# An antibody Fv against Diphthamide biosynthesis protein 3

Our target was Diphthamide biosynthesis protein 3: MGLSYYDEIELEDMEFDEAKQVFHYPCPCGDRFEITPAQLRDEEDIARCPSCTLIIRIIYDPLDLE

The starting Fv, numbered sequentially along each chain, was: VH: QVQLVQSGAEVKKPGASVKVSCKAFGYTFTKYALHWVRQAPGQGLEWVGWILPAYDMTRYAQKFQGRVTMTRDTSISTAYMELSRLRSDDTAVYYCARDLGPTTTGMASWGQGTMVTVSS VL: DIQMTQSPSSVSASVGDRVTIACQASQYVRFFLNWYQQRPGKAPQLLIYKASRLHSGVPSRFSGSGSGTDFTLTINSLQPEDFATYYCQQTYNLPYTFGGGTKLEIK

The predicted pose of the binder on its target:
Amino acid sequence: MGLSYYDEIELEDMEFDEAKQVFHYPCPCGDRFEITPAQLRDEEDIARCPSCTLIIRIIYDPLDLE
Amino acid sequence: QVQLVQSGAEVKKPGASVKVSCKAFGYTFTKYALHWVRQAPGQGLEWVGWILPAYDMTRYAQKFQGRVTMTRDTSISTAYMELSRLRSDDTAVYYCARDLGPTTTGMASWGQGTMVTVSS
Amino acid sequence: DIQMTQSPSSVSASVGDRVTIACQASQYVRFFLNWYQQRPGKAPQLLIYKASRLHSGVPSRFSGSGSGTDFTLTINSLQPEDFATYYCQQTYNLPYTFGGGTKLEIK
Repeated sequence: MGLSYYDEIELEDMEFDEAKQVFHYPCPCGDRFEITPAQLRDEEDIARCPSCTLIIRIIYDPLDLE
Repeated sequence: QVQLVQSGAEVKKPGASVKVSCKAFGYTFTKYALHWVRQAPGQGLEWVGWILPAYDMTRYAQKFQGRVTMTRDTSISTAYMELSRLRSDDTAVYYCARDLGPTTTGMASWGQGTMVTVSS
Repeated sequence: DIQMTQSPSSVSASVGDRVTIACQASQYVRFFLNWYQQRPGKAPQLLIYKASRLHSGVPSRFSGSGSGTDFTLTINSLQPEDFATYYCQQTYNLPYTFGGGTKLEIK
């Protein structure tokens, strides 16, 4: 069985926090899903919420990370 | 054909509780969040909270924290909102609304509304 | 909480007119901004999500623009069915607050 994620979103829909070097997207719990450019370059495509167990899959082109 | 059918109007005295139901048709109940929104007579819209039925996860606006409880019964595709310690300024139409989709927060489909009147 | 301020609170216009309604957030909300229409005695209906995306079935005379804190709903060539109250709503941070509404009345 693969991971059961809440949703999939395009990387373009995420907000980038330049100071923390992290992409964010609103979570239903009130916090935000997070994933870093380093994680994406390492072929990780699951953004996780630090405050709850929800996860989302990130759709992206690896070339857009350069 | 997404449809949300709410329970009928209620008249309550101050200090009582009310429980409004919202039965969902035409979509997979557990796949979408359900919002609760109220509107006092002649006034604007006020977000009360929401529930994610699959996870039994709820979030409430701070002003309702401690007085509102949102629940669901997935076997009958029904959500509930209970508001306790009612006062006259809780008089409003209470709507349930289905979220647009997991990728996008927005109230795509609305129930018909339930009038709750709180008077002595 | 993020406060949403709509202006004007009411507007009178004629069929065929072009109307704009403004919505301002007290904090940055990026594009997480929805618009709703509420006809008298009816539940609200979603018009626009993510600031500028038309919801399915909404006529193309409706459009939304803006990002950050300042947003606009535009209705081109008003029709009789467009006389209603319009609400904006931010969905960037909980609680998902609404504007106070703009009532569009027939002149």

Every structure and every effect on binding here was a computer prediction, not a measurement.

## The light-chain loops and the target's P28–C29 stretch

The first mutant was light-chain R30→G, in CDR-L1. The arginine hydrogen-bonded to the backbone of target D13 and M14 and lay against E15. The mutant was predicted to bind about as well as its parent, the best design so far, so the parent stayed. Glycine only grazed E15, but light-chain Y28 picked up that residue and light-chain F31 met target D13. Those neighbours may have compensated.

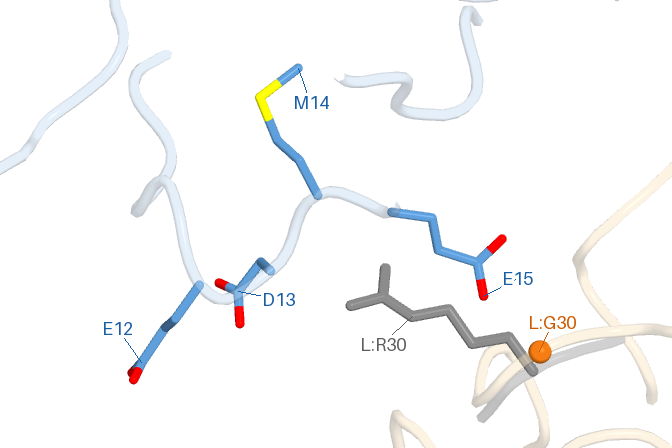
Light-chain R30→G beside target E12, D13, M14 and E15, with the old side chain gray, the new residue orange and the target blue. These views use one predicted model apiece and draw its polar contacts as dashes; the text counts only contacts that most of the models share.

Next came heavy-chain R59→L, in CDR-H2, where arginine rested on target C29 and hydrogen-bonded to its backbone. Relative to the parent, this weakened the predicted association, and it was dropped. Leucine still touched C29, but its side chain cannot donate a hydrogen bond, which probably explained the loss.

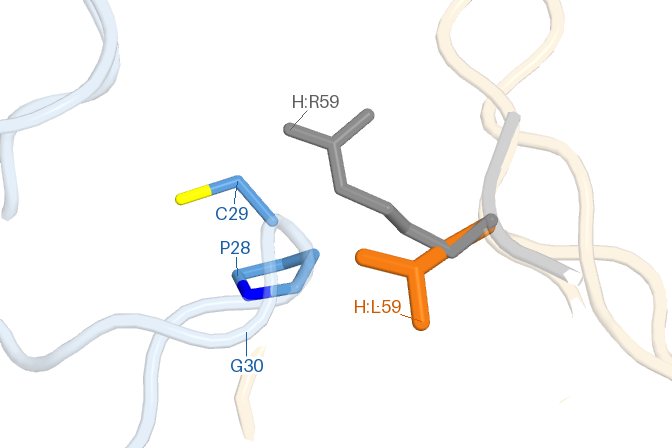
Heavy-chain R59→L with target P28, C29 and G30.

Heavy-chain T104→L changed a CDR-H3 residue that had no lasting contact with the target. The substitution was computed to be roughly affinity-neutral and was not kept. Leucine reached target P28, while heavy-chain T103 lost its backbone hydrogen bond to target Y25, so gains and losses may have cancelled.

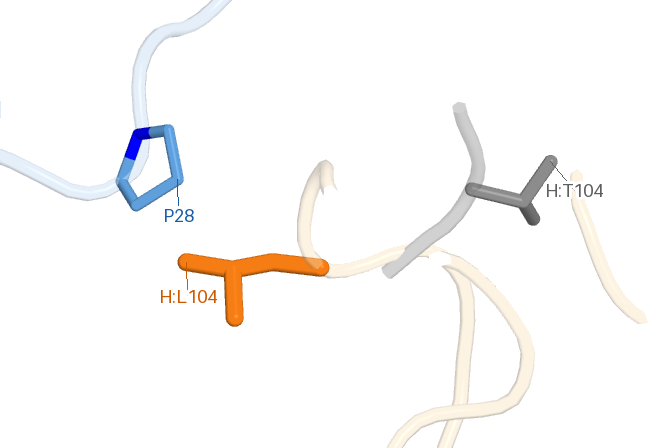
Heavy-chain T104→L near target P28, with the old binder laid onto the new pose.

Back in CDR-L1, light-chain F32→Y added a hydroxyl to a ring that sat against target Y25 and P26. This was a large setback for predicted binding, and phenylalanine stayed. The complex could not be placed reliably, so we had no new contacts to read. One possibility was that the site had neither room nor a partner for a polar tip.

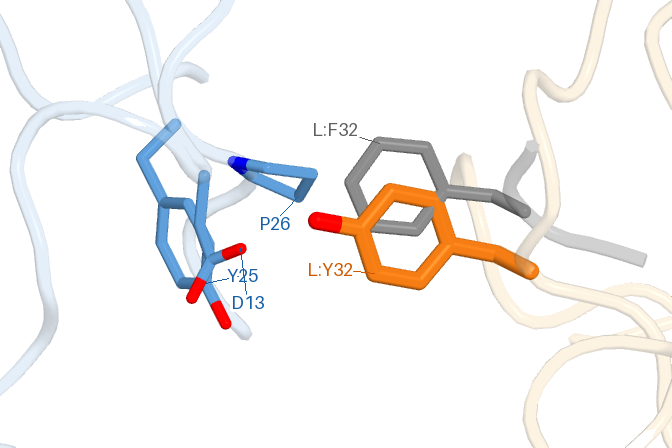
Light-chain F32→Y with target D13, Y25 and P26.

One position along, light-chain F31→H replaced a ring that merely brushed target D13. The mutant was expected to bind much as before, and the parent stood. Histidine made no persistent contact, suggesting that there had been little here to lose.

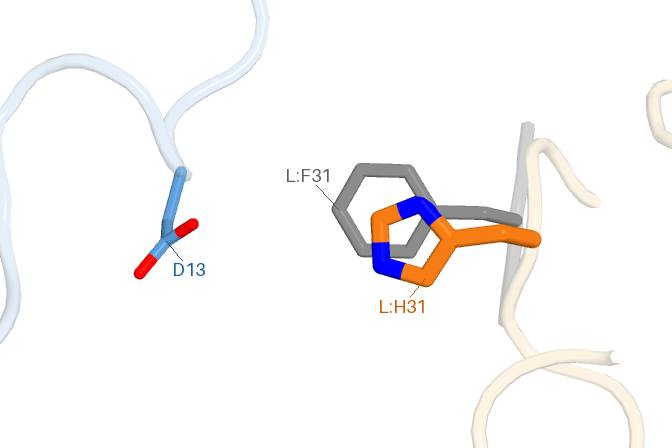
Light-chain F31→H near target D13.

In CDR-L2, light-chain K50→V replaced a lysine that formed a salt bridge with target D13. The modelled association was weaker than the parent's, so lysine was retained. Valine, short and uncharged, had no steady hold on the target. The likely cost was the missing positive charge beside an acidic residue.

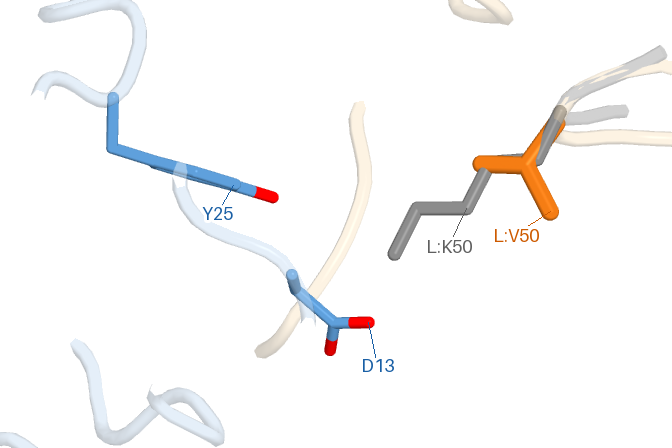
Light-chain K50→V with target D13 and Y25.

Light-chain R30→Y brought us back to the arginine that bonded to the backbone of target D13 and M14. This was predicted to be an affinity-reducing change and was discarded. Tyrosine lay against target E15 and H24, while light-chain Y92 lost its hydrogen bond to target E15 and gained one to target R32. Since glycine had been tolerated, that rearrangement seemed a better explanation than the absence of arginine.

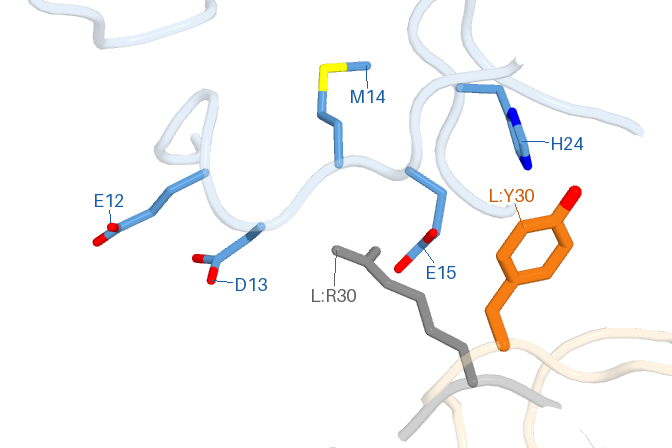
Light-chain R30→Y with target E12 through E15 and H24.

Over in CDR-H2, heavy-chain M57→I altered a methionine nestled against target C29, C52 and L54. It was a setback for computed binding, and methionine remained. Isoleucine held none of those contacts. Both side chains are hydrophobic, so methionine's longer, unbranched reach was presumably what suited this surface.

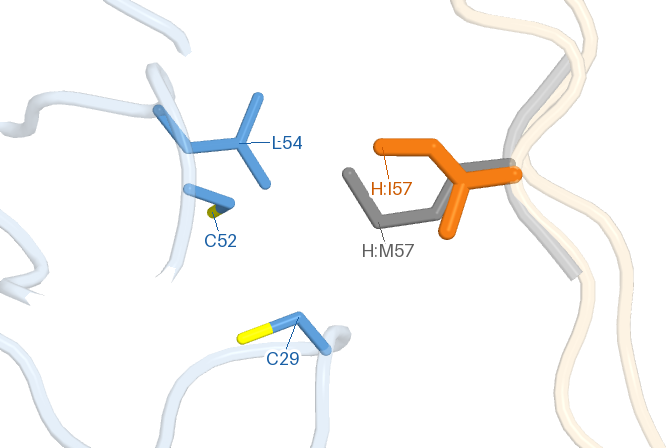
Heavy-chain M57→I with target C29, C52 and L54.

Light-chain Y28→W enlarged a CDR-L1 ring that only skimmed target E15. The mutant was predicted to bind about the same and was left behind. Tryptophan settled against E15, while heavy-chain Y55 lost contact with target Y6. The extra aromatic surface apparently bought nothing overall.

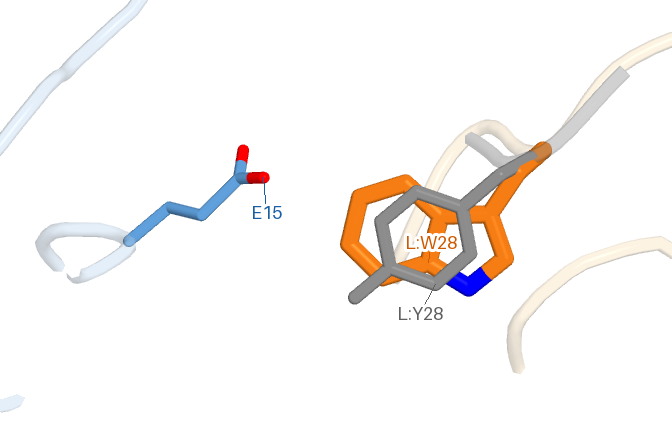
Light-chain Y28→W beside target E15.

## The CDR3 loops and the target's Y6 and D7

Heavy-chain P102→R replaced a CDR-H3 proline that leaned on target Y6 and D7. Relative to the parent, it strengthened the predicted association, and this mutant became the new parent. Arginine stayed against D7, and its backbone hydrogen-bonded to Y6. A flexible, positively charged residue plausibly suited this acidic loop better than proline's rigid ring.

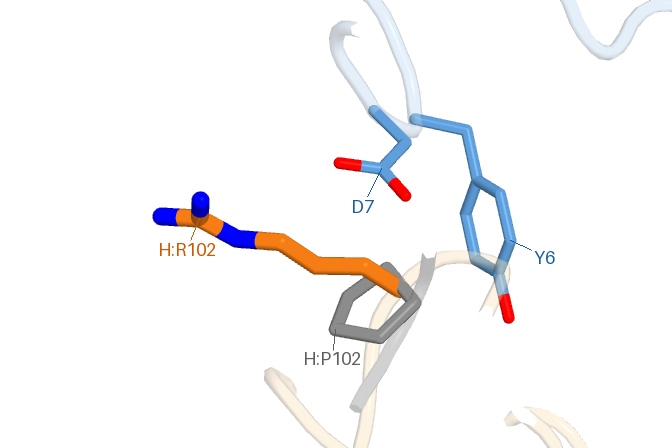
Heavy-chain P102→R with target Y6 and D7.

On that parent, light-chain T91→D put a charge at a CDR-L3 position with no regular target contact. The change was modelled as about affinity-neutral and was not carried forward. Aspartate found no target partner either, which may be why it mattered little, although light-chain R30 gained a hydrogen bond to the backbone of target E12.

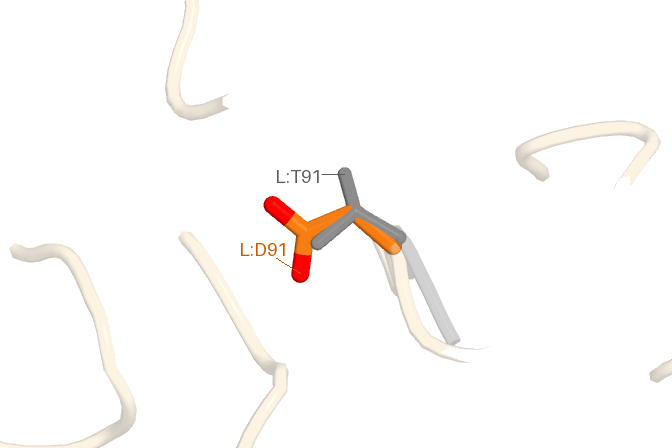
Light-chain T91→D, with no target residue close enough to draw.

Heavy-chain T103→S removed a single methyl group. The threonine touched target Y6, D7, I9 and Y25, and bonded to D7 through both backbone and side chain. The substitution set predicted binding back, so threonine stayed. Serine made backbone hydrogen bonds to D7 and Y25, but lost the side-chain bond and the Y6 contact, and other contacts with Y6 dropped away too. The methyl may have both filled space and oriented the hydroxyl.

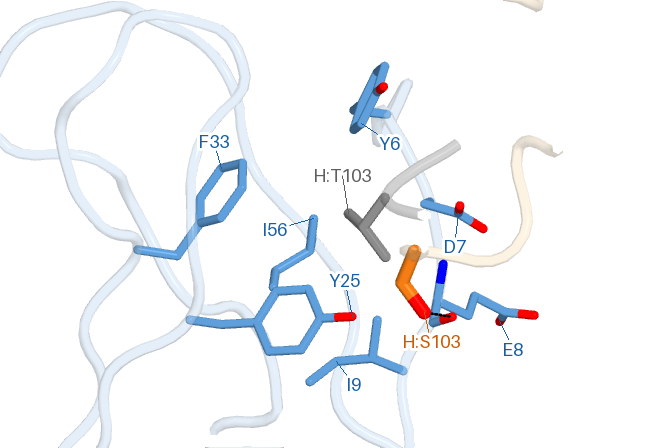
Heavy-chain T103→S among target residues including Y6, D7, I9 and Y25.

Further along CDR-H3, heavy-chain T105→D replaced a threonine with no stable target contact. It was predicted to make the antibody bind worse and was rejected. Aspartate just grazed target Y25, and the light chain actually gained contacts, so the contacts did not explain the result. An added negative charge may have been unwelcome near an acidic target.

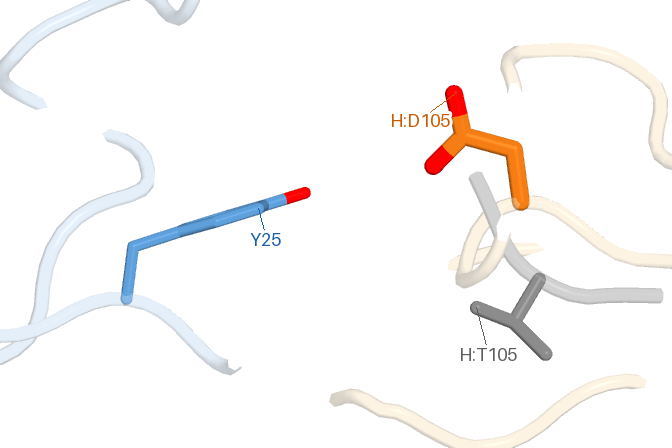
Heavy-chain T105→D near target Y25.

## The heavy-chain loops

Heavy-chain R59→F revisited the arginine that touched target C29 and bonded to its backbone. The computed association weakened, and the parent was unchanged. Phenylalanine scarcely reached C29. Notice that two hydrophobic replacements had now given the same answer, which pointed to the hydrogen bond, or perhaps the charge, as arginine's contribution.

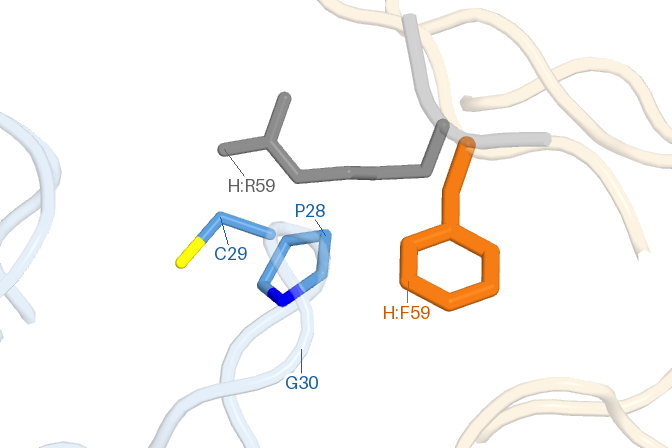
Heavy-chain R59→F with target P28, C29 and G30.

In CDR-H1, heavy-chain L34→I moved a branch point in a residue with no sustained target contact. This was predicted to be an affinity-enhancing change, and it joined heavy-chain R102 in the parent. Isoleucine did not engage the target either, so the contacts offered no explanation. It might have adjusted the packing beneath the loops.

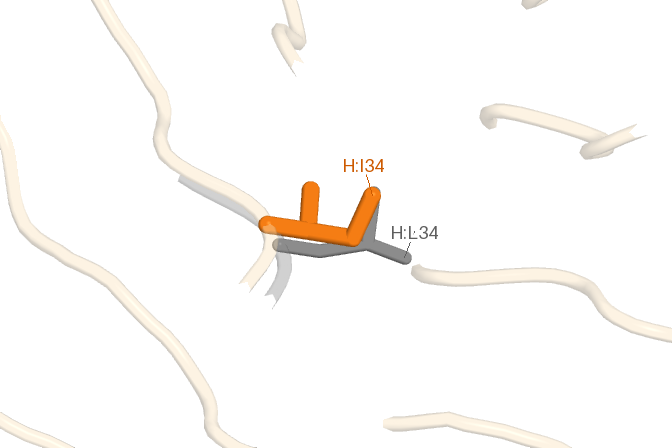
Heavy-chain L34→I, with no target residue near enough to show.

Heavy-chain R102→P then restored the original proline. In this parent, the arginine lay against target Y6 and D7 and hydrogen-bonded to Y6 through both its backbone and its side chain. The reversal was a large setback for modelled binding, and arginine stayed. Proline kept the packing and the backbone bond, but lacked the side-chain bond to the backbone of Y6. That bond and the positive charge probably both counted.

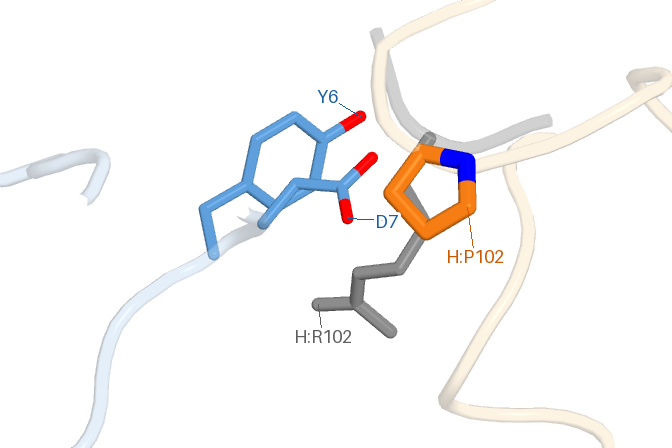
Heavy-chain R102→P with target Y6 and D7.

## CDR-L1 and the target's E12–E15 stretch

Light-chain R30→F replaced the arginine that still bonded to the backbone of target D13 and M14 and rested on E15. It was predicted to make the antibody bind better, and it was kept. Phenylalanine lay against M14 and E15, while light-chain K50 gained packing with target Y25, and light-chain Y92 with E15. Two heavy-chain contacts were lost.

Here the new packing may have outweighed hydrogen bonds that glycine had suggested were dispensable. Unlike tyrosine, phenylalanine left the bond between light-chain Y92 and target E15 intact. The two rings were tried on different parents, however, so we could not pin the difference on the hydroxyl alone.

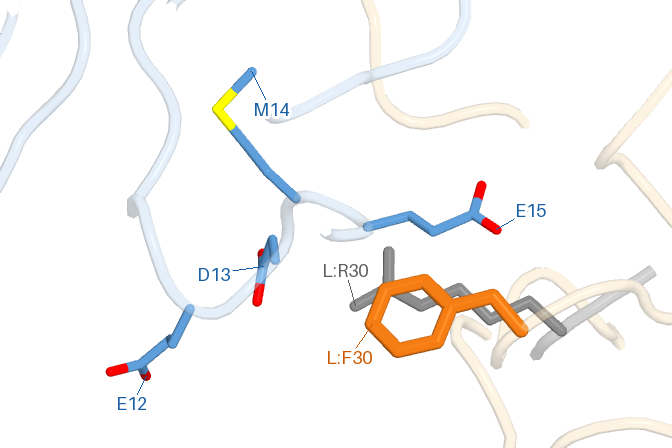
Light-chain R30→F with target E12, D13, M14 and E15.

## The whole interface

The best design carried heavy-chain L34→I/P102→R and light-chain R30→F. It was predicted to bind far better than the start, with a confidently modelled interface.

Its sequence was: VH: QVQLVQSGAEVKKPGASVKVSCKAFGYTFTKYAIHWVRQAPGQGLEWVGWILPAYDMTRYAQKFQGRVTMTRDTSISTAYMELSRLRSDDTAVYYCARDLGRTTTGMASWGQGTMVTVSS VL: DIQMTQSPSSVSASVGDRVTIACQASQYVFFFLNWYQQRPGKAPQLLIYKASRLHSGVPSRFSGSGSGTDFTLTINSLQPEDFATYYCQQTYNLPYTFGGGTKLEIK

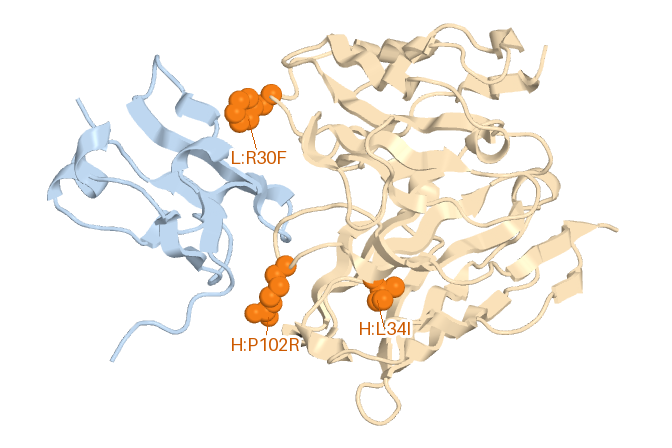
The final complex, with the target pale blue, the binder pale orange and the side chains that differ from the start as orange spheres.

So what did this target want? On the heavy chain, the predictions favored arginine at 102 and threonine at 103, supplying packing and hydrogen bonds around target Y6 and D7. At target C29, they favored a flexible methionine at 57 and a hydrogen-bonding arginine at 59. Heavy-chain W50, L52 and Y55 also carried contacts but were never varied.

On the light chain, they favored phenylalanine at 30, against target M14 and E15, and at 32, against target Y25 and P26. They also favored a positive charge at 50, which paired with target D13, as light-chain R53 did in the final complex. Light-chain Y92, N93 and L94 together held target E15, G30 and R32, and went untested.

The predictions argued against tyrosine at light-chain 30 and especially 32, and against hydrophobic replacements for light-chain K50 or heavy-chain R59. Elsewhere on the heavy chain, they disfavored isoleucine at 57, proline at 102, serine at 103 and aspartate at 105. Overall, they favored positive, hydrogen-bonding side chains at particular sites on this acidic target, alongside closely fitted nonpolar ones.